The target is cell division protein ZapA from Sphingomonadales.

Target sequence: MNDVKLSLGKRTYTLACAEGEEDHLRHLAGMVDARLAAIGADLMGQTEAKNLLIAALILADEVHEAKKATPTSSDRDDSLADLLETLAERLEKSAAKLERTSQGA

Starting nanobody, numbered sequentially along the chain: QVQLVESGGGLVQPGGSLRLSCAASGFSIRNIGMTWVRQAPGKGPEWIATIFTNGSTLYDDSTKGRFTISRDNAKNTLYLQMTSLKPEDTALYYCAKPPSTEGSIYGGYLFYRGPGTQVTVSS

Co-folded model of the target and the binder:
């Protein structure tokens, strides 16, 4: 397990990942960060969870729309959209918990 | 080339109405999520509303019921109808799109937002 640092907005997140997956995770984080930039989010302050949720919904919508345009893929694309939505929900919960911890520290 | 140009801002009294437009060129707005953001002097950017590919809309609570996001696919234009304007709505308003998978992110967010249109609500 290796640590990877992901930059989203003006924050840096450290996650554990399997060896060799760091570049893929950085790529995925870049996709999220681009949607954060599009909505003007820097993830500082009390709106972090909300802004992450909006970015995730924008991404999930793009995946869902791309699935409609690719008739050769079906159940796998549905699984990816569901995974992204699930990740967005877990990130929102984690961000809310971290926000309360930051206010207490 | 991707370009977004906002218009329709101006000076209005509290309680007034404005309709902002965001003319898009170089891409079609019908198959991507489009977003309105505002930035007041001395404050960070504030998300207002998003319209998704299927036409579903999501709004920030502070403007819900007063602002309406919509689009006209034939004109390739995004709109923000604002009513019951308050002094705290004074800001630079701009539209934004997510980057494409083939799009360049070089040059920062200039490829993903317009220059904005100023809305000033003052008596």
């Amino acid at each position: 397990m290796n640590d990877v640092k992901l930059s989203l907005g003006k924050r840096t997140y450290t996650l554990a990942c399997a060896e060799g997956e760091e570049d893929h995770l950085r790529h995925l984080a870049g996709m999220v960060d681009a949607r954060l930039a599009a909505i003007g989010a820097d993830l500082m302050g009390q709106t972090e969870a909300k802004n992450l949720l909006i970015a995730a919904l924008i991404l999930a919508d793009e995946v869902h729309e791309a699935k409609k345009a690719t008739p050769t893929s079906s159940d796998r694309d549905d699984s990816l959209a569901d995974l992204l939505e699930t990740l967005a929900e877990r990130l929102e919960k984690s961000a809310a918990k971290l926000e309360r911890t930051s206010q207490g520290a | 080339q991707v370009q977004l140009v906002e218009s329709g801002g101006g000076l209005v009294q509290p309680g007034g109405s404005l309709r902002l437009s965001c003319a898009a060129s170089g891409f079609s707005i019908r198959n991507i999520g489009m977003t309105w953001v505002r930035q007041a002097p001395g404050k960070g950017p504030e998300w207002i509303a998003t319209i998704f590919t299927n036409g579903s809309t999501l709004y920030d609570d502070s403007t819900k019921g007063r602002f309406t996001i919509s689009r006209d696919n034939a004109k390739n234009t995004l709109y923000l109808q604002m009513t019951s304007l308050k002094p705290e709505d004074t800001a630079l308003y701009y539209c934004a799109k997510p980057p494409s998978t083939e799009g360049s992110i070089y040059g920062g967010y200039l490829f993903y937002r317009g220059p904005g249109t100023q809305v000033t609500v003052s008596s």

Every structure and effect described here comes from a computer prediction of the interface, and none has been confirmed by experiment.

## Design 1: T53→I

What happens when T53→I puts a hydrophobic side chain in the binder's CDR2? The design ranks about the same, and the starting nanobody remains the parent sequence. Threonine's side chain hydrogen-bonds to target D61 and E65. Isoleucine gives that up, but keeps the backbone hydrogen bond to D61 and extends its packing to target E62, which may offset the loss.

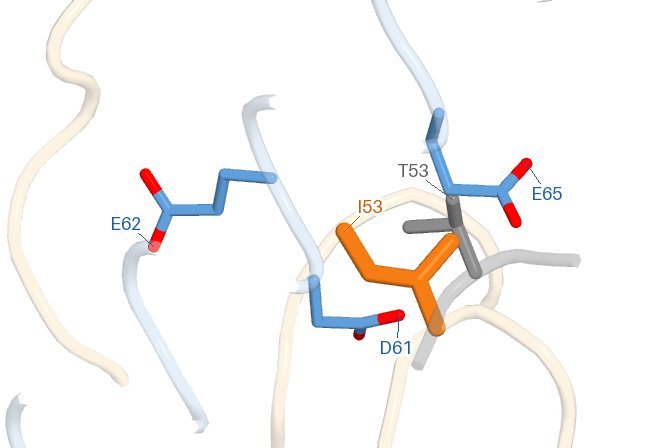
T53→I beside target D61, E62 and E65, with the old side chain gray, the new one orange and target residues blue. Here and below, any dashes link polar atoms that lie close in one sampled model; the discussion ignores those that don't recur across predictions.

## Design 2: G33→A and F52→L

How does the binder fare with G33→A in CDR1 and F52→L in CDR2? It ranks better and becomes the parent sequence. Glycine only grazes target D61, whereas alanine rests on target I58. Phenylalanine covers target L57, I58 and D61, while the smaller leucine keeps just D61. Elsewhere, binder L58 meets target L57, and binder A96 leaves target A38. The added methyl and the trimmed side chain may complement each other, but neither can be credited alone.

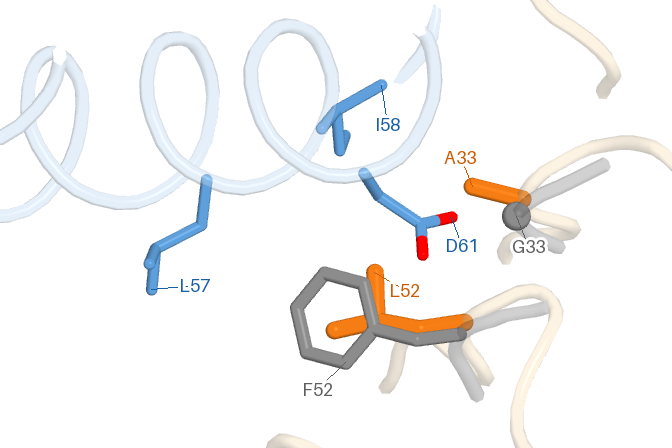
G33→A and F52→L with target L57, I58 and D61.

## Design 3: A33→Y

What does an aromatic ring do at the same CDR1 position, through A33→Y? It is predicted to be very damaging, so alanine stays. With tyrosine, the binder cannot be placed reliably on the target. The space against target I58 probably fits a methyl group but not a ring.

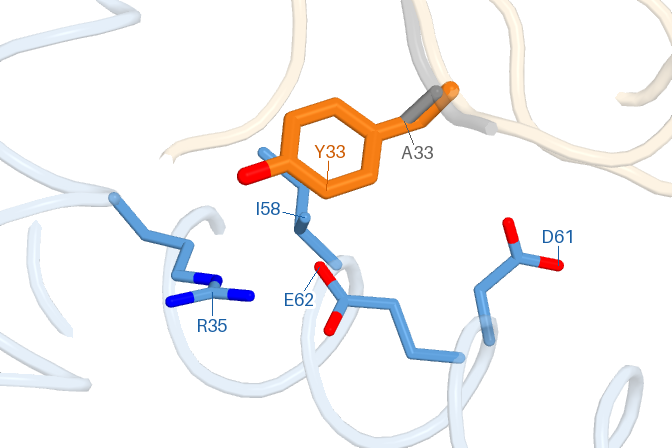
A33→Y laid onto the parent's pose, with target R35, I58, D61 and E62.

## Design 4: N54→S

Does the shorter polar side chain of N54→S in CDR2 help or hurt? It is expected to hurt this parent greatly and is dropped. Asparagine hardly reaches target D61, while serine makes side-chain and backbone hydrogen bonds to it and lies against target E65. However, the binder shifts: its T53 loses packing and a side-chain hydrogen bond with D61, and its P45 moves from target G40 to L43. The wider rearrangement may cost more than serine gains.

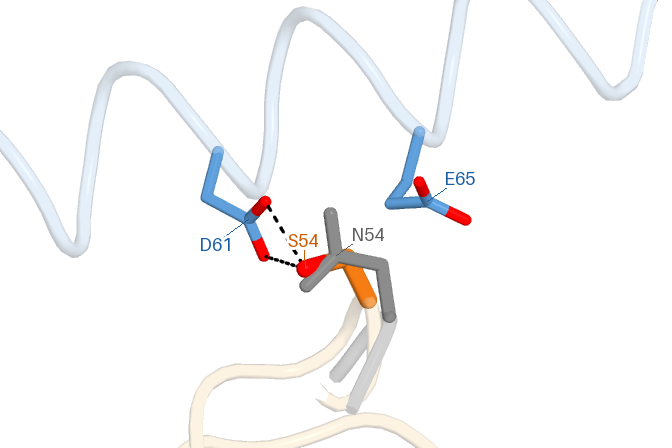
N54→S with target D61 and E65, the old binder laid onto the new pose.

## Design 5: T53→I and Y109→W

What if T53→I is paired with Y109→W in CDR3? The modelled interaction gets weaker, and neither is kept. Isoleucine again trades side-chain hydrogen bonding to target D61 for contact with E62. Tryptophan lies on target H27 and G30 as tyrosine does, but lacks its hydrogen bond to H27. Binder P99 also stops packing against target R35. The lost polar contacts are a plausible cause, though the substitutions are not separated on this parent.

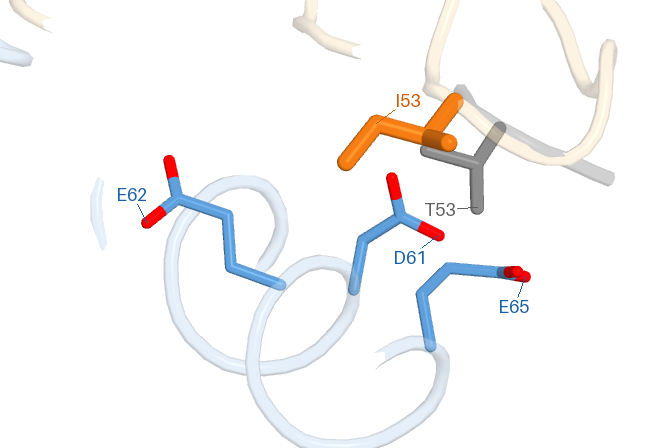
T53→I with target D61, E62 and E65.

## Design 6: L52→H and I105→Y

How do L52→H in CDR2 and I105→Y in CDR3 affect the ranking? The design ranks far worse, and the parent sequence stands. In the parent, leucine sits against target D61 and isoleucine just brushes target H27. With both replaced by more polar rings, no dependable arrangement of the complex emerges, so contacts cannot show which is responsible.

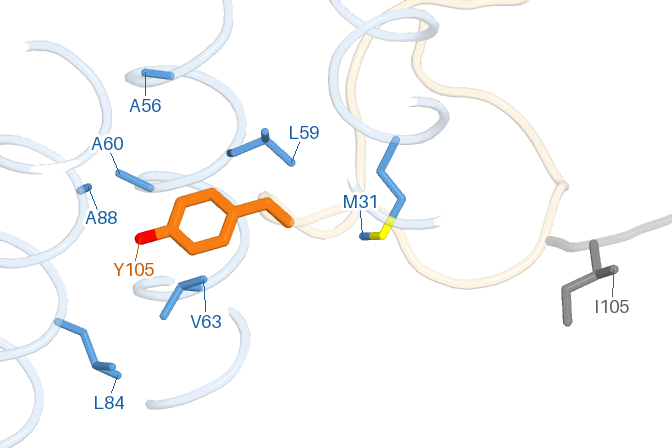
I105→Y laid onto the parent's pose, with target residues including M31, L59 and V63.

## Design 7: P99→Y

What follows from P99→Y in CDR3? The modelled interaction gets much weaker, and the substitution is discarded. Proline nestles against target A34 and R35, with a backbone hydrogen bond to R35. The tyrosine variant has no trustworthy placement, perhaps because its bulk cannot fit so close to the target helix.

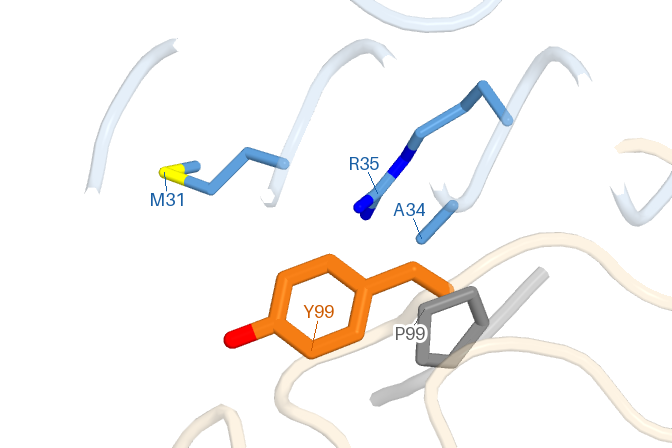
P99→Y laid onto the parent's pose, with target M31, A34 and R35.

## Design 8: T50→M

Where does a longer, flexible side chain, T50→M in CDR2, leave the design? It ranks far worse, so threonine remains. Threonine touches target I58, and methionine reaches I54 as well. Yet the binder moves, separating its A33 from target I58 and its L58 from target L57. The extra length may wedge these neighbours away from the helix.

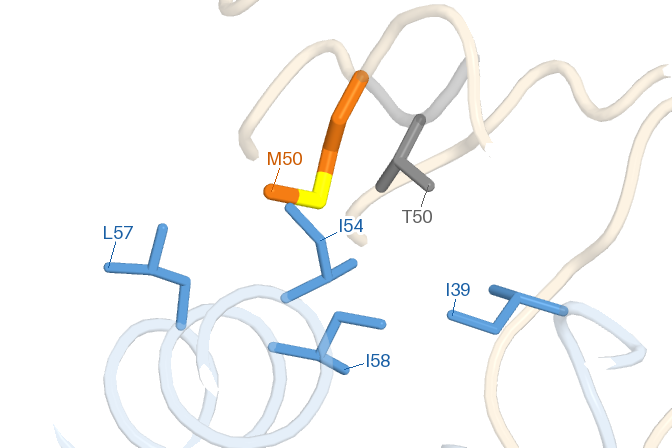
T50→M with target I39, I54, L57 and I58.

## Design 9: P99→G and T101→D

What is the effect of P99→G and T101→D together in CDR3? The pair is predicted to be advantageous and enters the parent sequence. Glycine gives up proline's contacts and only skims target A34. Threonine has no lasting partner, whereas aspartate forms a salt bridge with target R35 and rests on M31, although it lies near the like-charged target E62.

The binder also resettles, bringing its A96 onto target A38 and its P98 onto A34 and A38, while its T53 loses packing and its Y109 loses the hydrogen bond to target H27. Glycine's flexibility may let aspartate reach the arginine, but their contributions are not isolated.

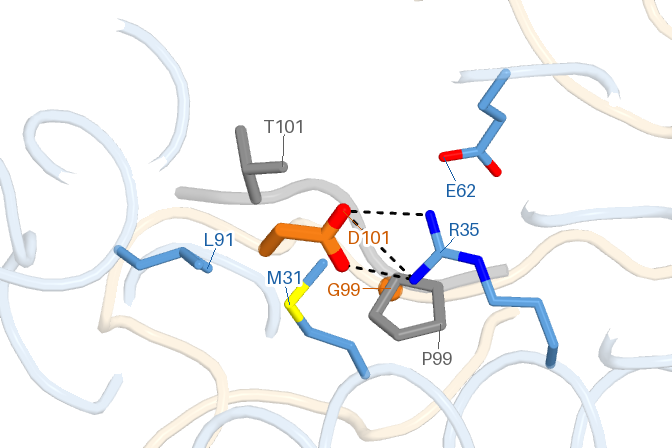
P99→G and T101→D with target M31, R35 and E62, the old binder laid onto the new pose.

## Design 10: G108→S and Y112→I

What comes of G108→S and Y112→I, further along CDR3? They are expected to hurt and are not carried forward. Neither position holds a stable contact with the target before or after. The binder shifts, possibly through a change in loop shape, but direct contacts do not explain the result.

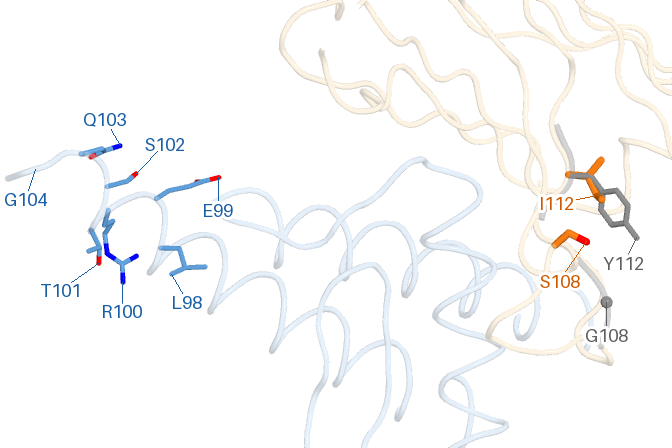
G108→S and Y112→I with the target stretch from L98 to G104.

## Design 11: Y112→L

How does Y112→L do on its own? It is predicted to be tolerated, ranking about level with the parent sequence, which stays unchanged. The binder shifts, but neither tyrosine nor leucine steadily engages the target. This CDR3 position does not appear to need an aromatic ring.

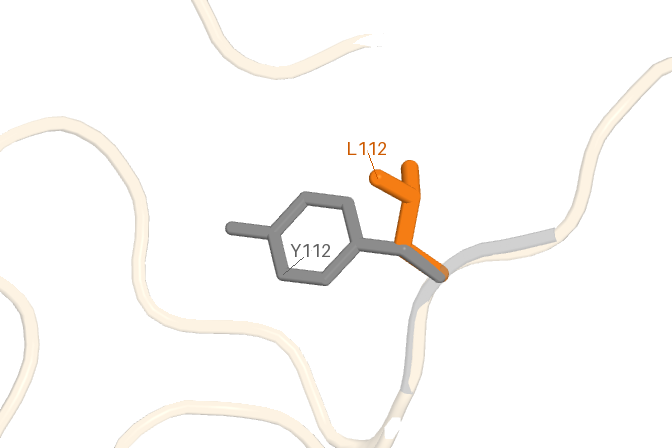
Y112→L, the old binder laid onto the new pose, with no target residue near enough to draw.

## Design 12: N54→S

What does N54→S do in a parent that carries G99 and D101? This time it ranks better and joins the parent sequence. Asparagine only grazes target D61 and E65, while serine again hydrogen-bonds to D61 through side chain and backbone and leans on E65. Binder T53 loses its side-chain hydrogen bond to D61 but regains packing against E65.

Serine's contacts match those in design 4, so they cannot explain the reversal. The altered CDR3 probably seats the binder in a way that accommodates them.

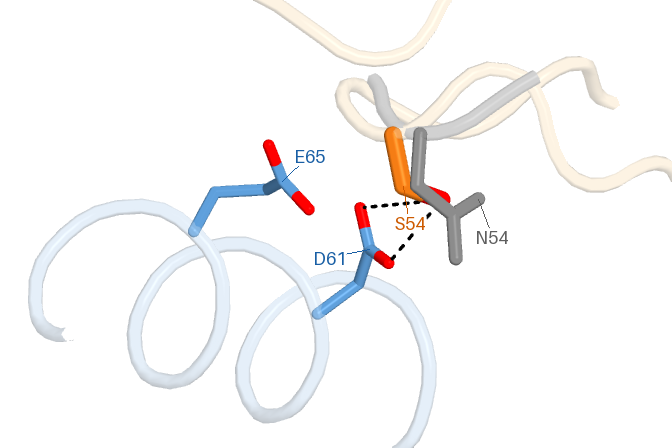
N54→S with target D61 and E65.

## Design 13: D101→Y and F111→A

What happens when CDR3 gains one ring and loses another, through D101→Y and F111→A? The modelled interaction becomes far weaker, and both are rejected. Tyrosine cannot make the salt bridge to target R35 and scarcely meets H27 and M31. Alanine still touches target A37 and A38, with less surface to offer than phenylalanine, and binder L110 comes off A37. Lost charge pairing and thinner packing could both contribute.

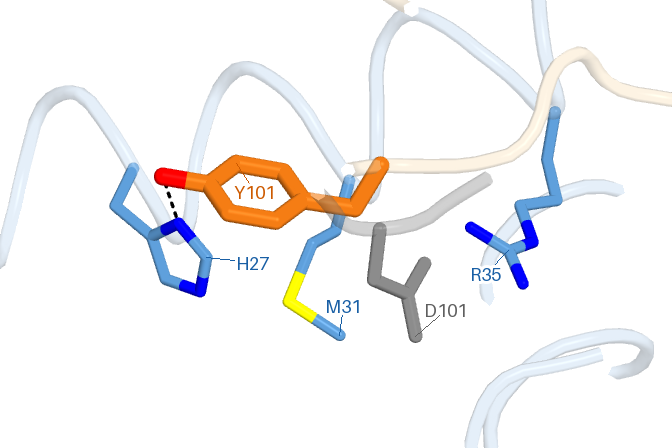
D101→Y with target H27, M31 and R35.

## Design 14: L52→R and A96→N

How does the design respond to added polarity from L52→R in CDR2 and A96→N in CDR3? It ranks far worse, leaving the parent sequence in place. Arginine contacts target I58 and D61 as leucine does, without forming a salt bridge. Asparagine keeps alanine's contact with target A38 and adds a hydrogen bond to its backbone. These contacts do not explain the drop, though stripping water from polar groups to bury them may be costly.

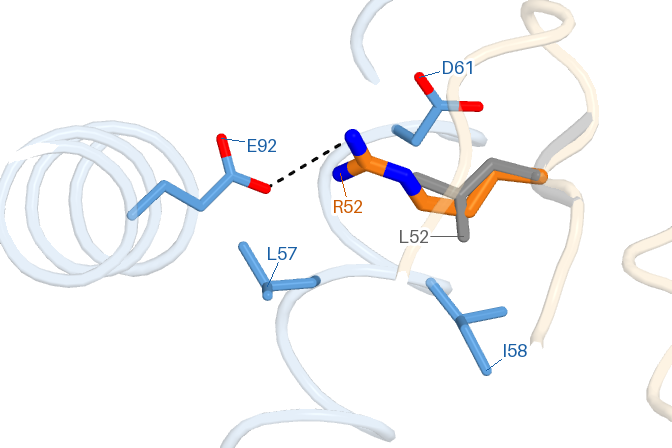
L52→R with target L57, I58 and D61, the old binder laid onto the new pose.

## Design 15: K97→M

What does removing a positive charge from CDR3 with K97→M do? It is predicted to be highly damaging, so lysine is retained. Either side chain makes only glancing contact with target A38, but with methionine, binder D101 leaves target M31 and binder L110 leaves target D33 and A34. Lysine may support the loop shape that presents those residues.

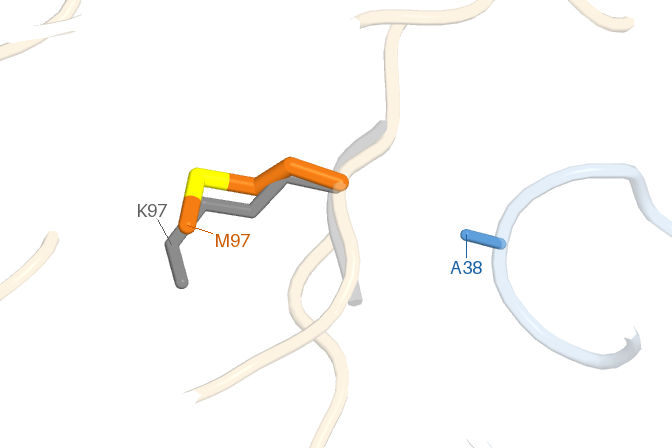
K97→M with target A38.

## Design 16: L58→F

How does a larger hydrophobic side chain, L58→F in the binder's CDR2, compare? It is expected to hurt severely and is set aside. Leucine rests on target L57, phenylalanine additionally reaches target I54, and binder P45 picks up target L43. The added contacts do not account for the decline, although the rigid ring might fit awkwardly.

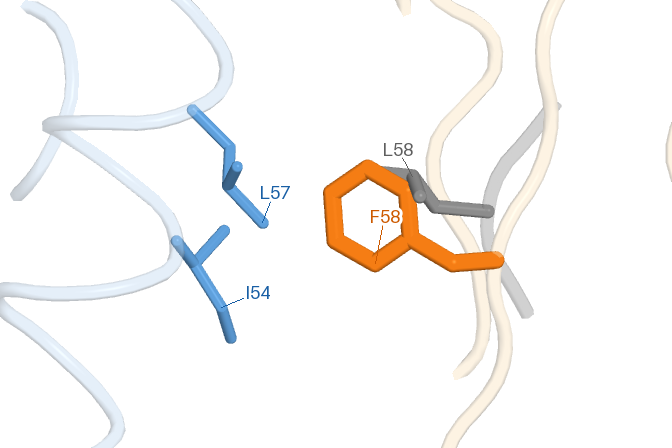
L58→F with target I54 and L57.

## Design 17: S54→N and D101→G

What results from S54→N in CDR2 combined with D101→G in CDR3? The design ranks worse, and the parent sequence is kept. Asparagine loses serine's hydrogen bonds to target D61, while binder T53 recovers its own side-chain bond there and leaves target E65. Glycine abandons both the salt bridge to target R35 and the contact with M31. Either substitution could lie behind the decline.

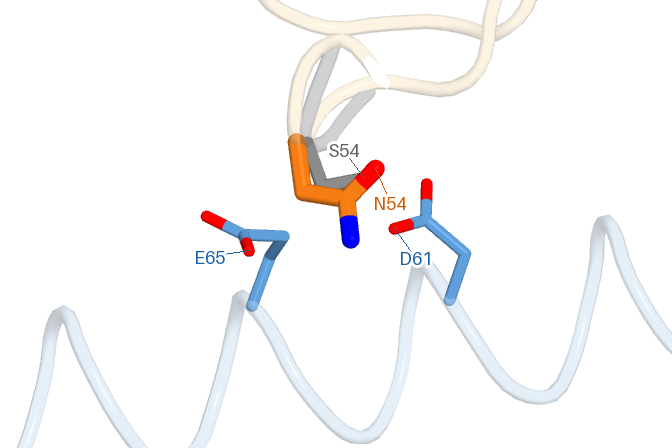
S54→N with target D61 and E65, the old binder laid onto the new pose.

## What the predictions favor

The best overall is design 12, which carries G33→A, F52→L, N54→S, P99→G and T101→D and ranks far better than the start, with a confidently predicted interface.

Its sequence is: QVQLVESGGGLVQPGGSLRLSCAASGFSIRNIAMTWVRQAPGKGPEWIATILTSGSTLYDDSTKGRFTISRDNAKNTLYLQMTSLKPEDTALYYCAKPGSDEGSIYGGYLFYRGPGTQVTVSS

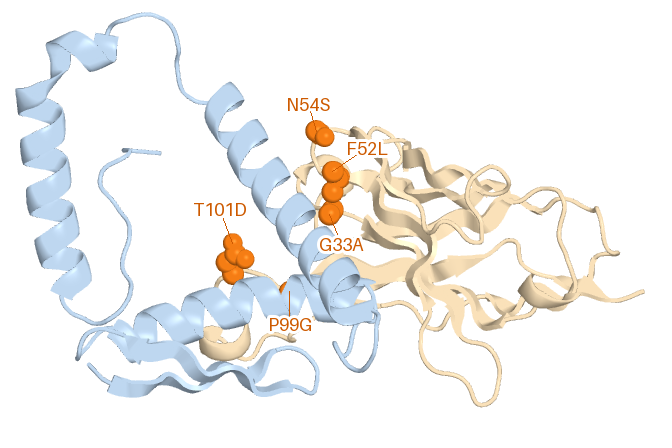
The whole final complex, with the target pale blue, the binder pale orange and side chains that differ from the start as orange spheres.

The predictions favor compact side chains against the target's hydrophobic L57 and I58, supplied by binder A33, T50, L52 and L58. Next to these, the target's acidic D61 and E65 suit the small, hydrogen-bonding binder residues T53 and S54, with serine favored only once G99 and D101 are present. Binder T35, V37 and W47 cover target I39, and binder D60 pairs with target K50, although these positions are never varied.

In CDR3, the favored arrangement lays nonpolar A96, P98, L110 and F111 over the target's alanine patch of A34, A37 and A38. It combines a flexible G99 with an acidic D101 facing target R35, and keeps lysine at binder position 97 despite its slight contact.

The predictions argue against bulky replacements at binder positions 33, 50, 58 and 99, even where they add contacts. Polar replacements at 52 and loss of the acid at 101 also look best avoided, though both appear only alongside other substitutions.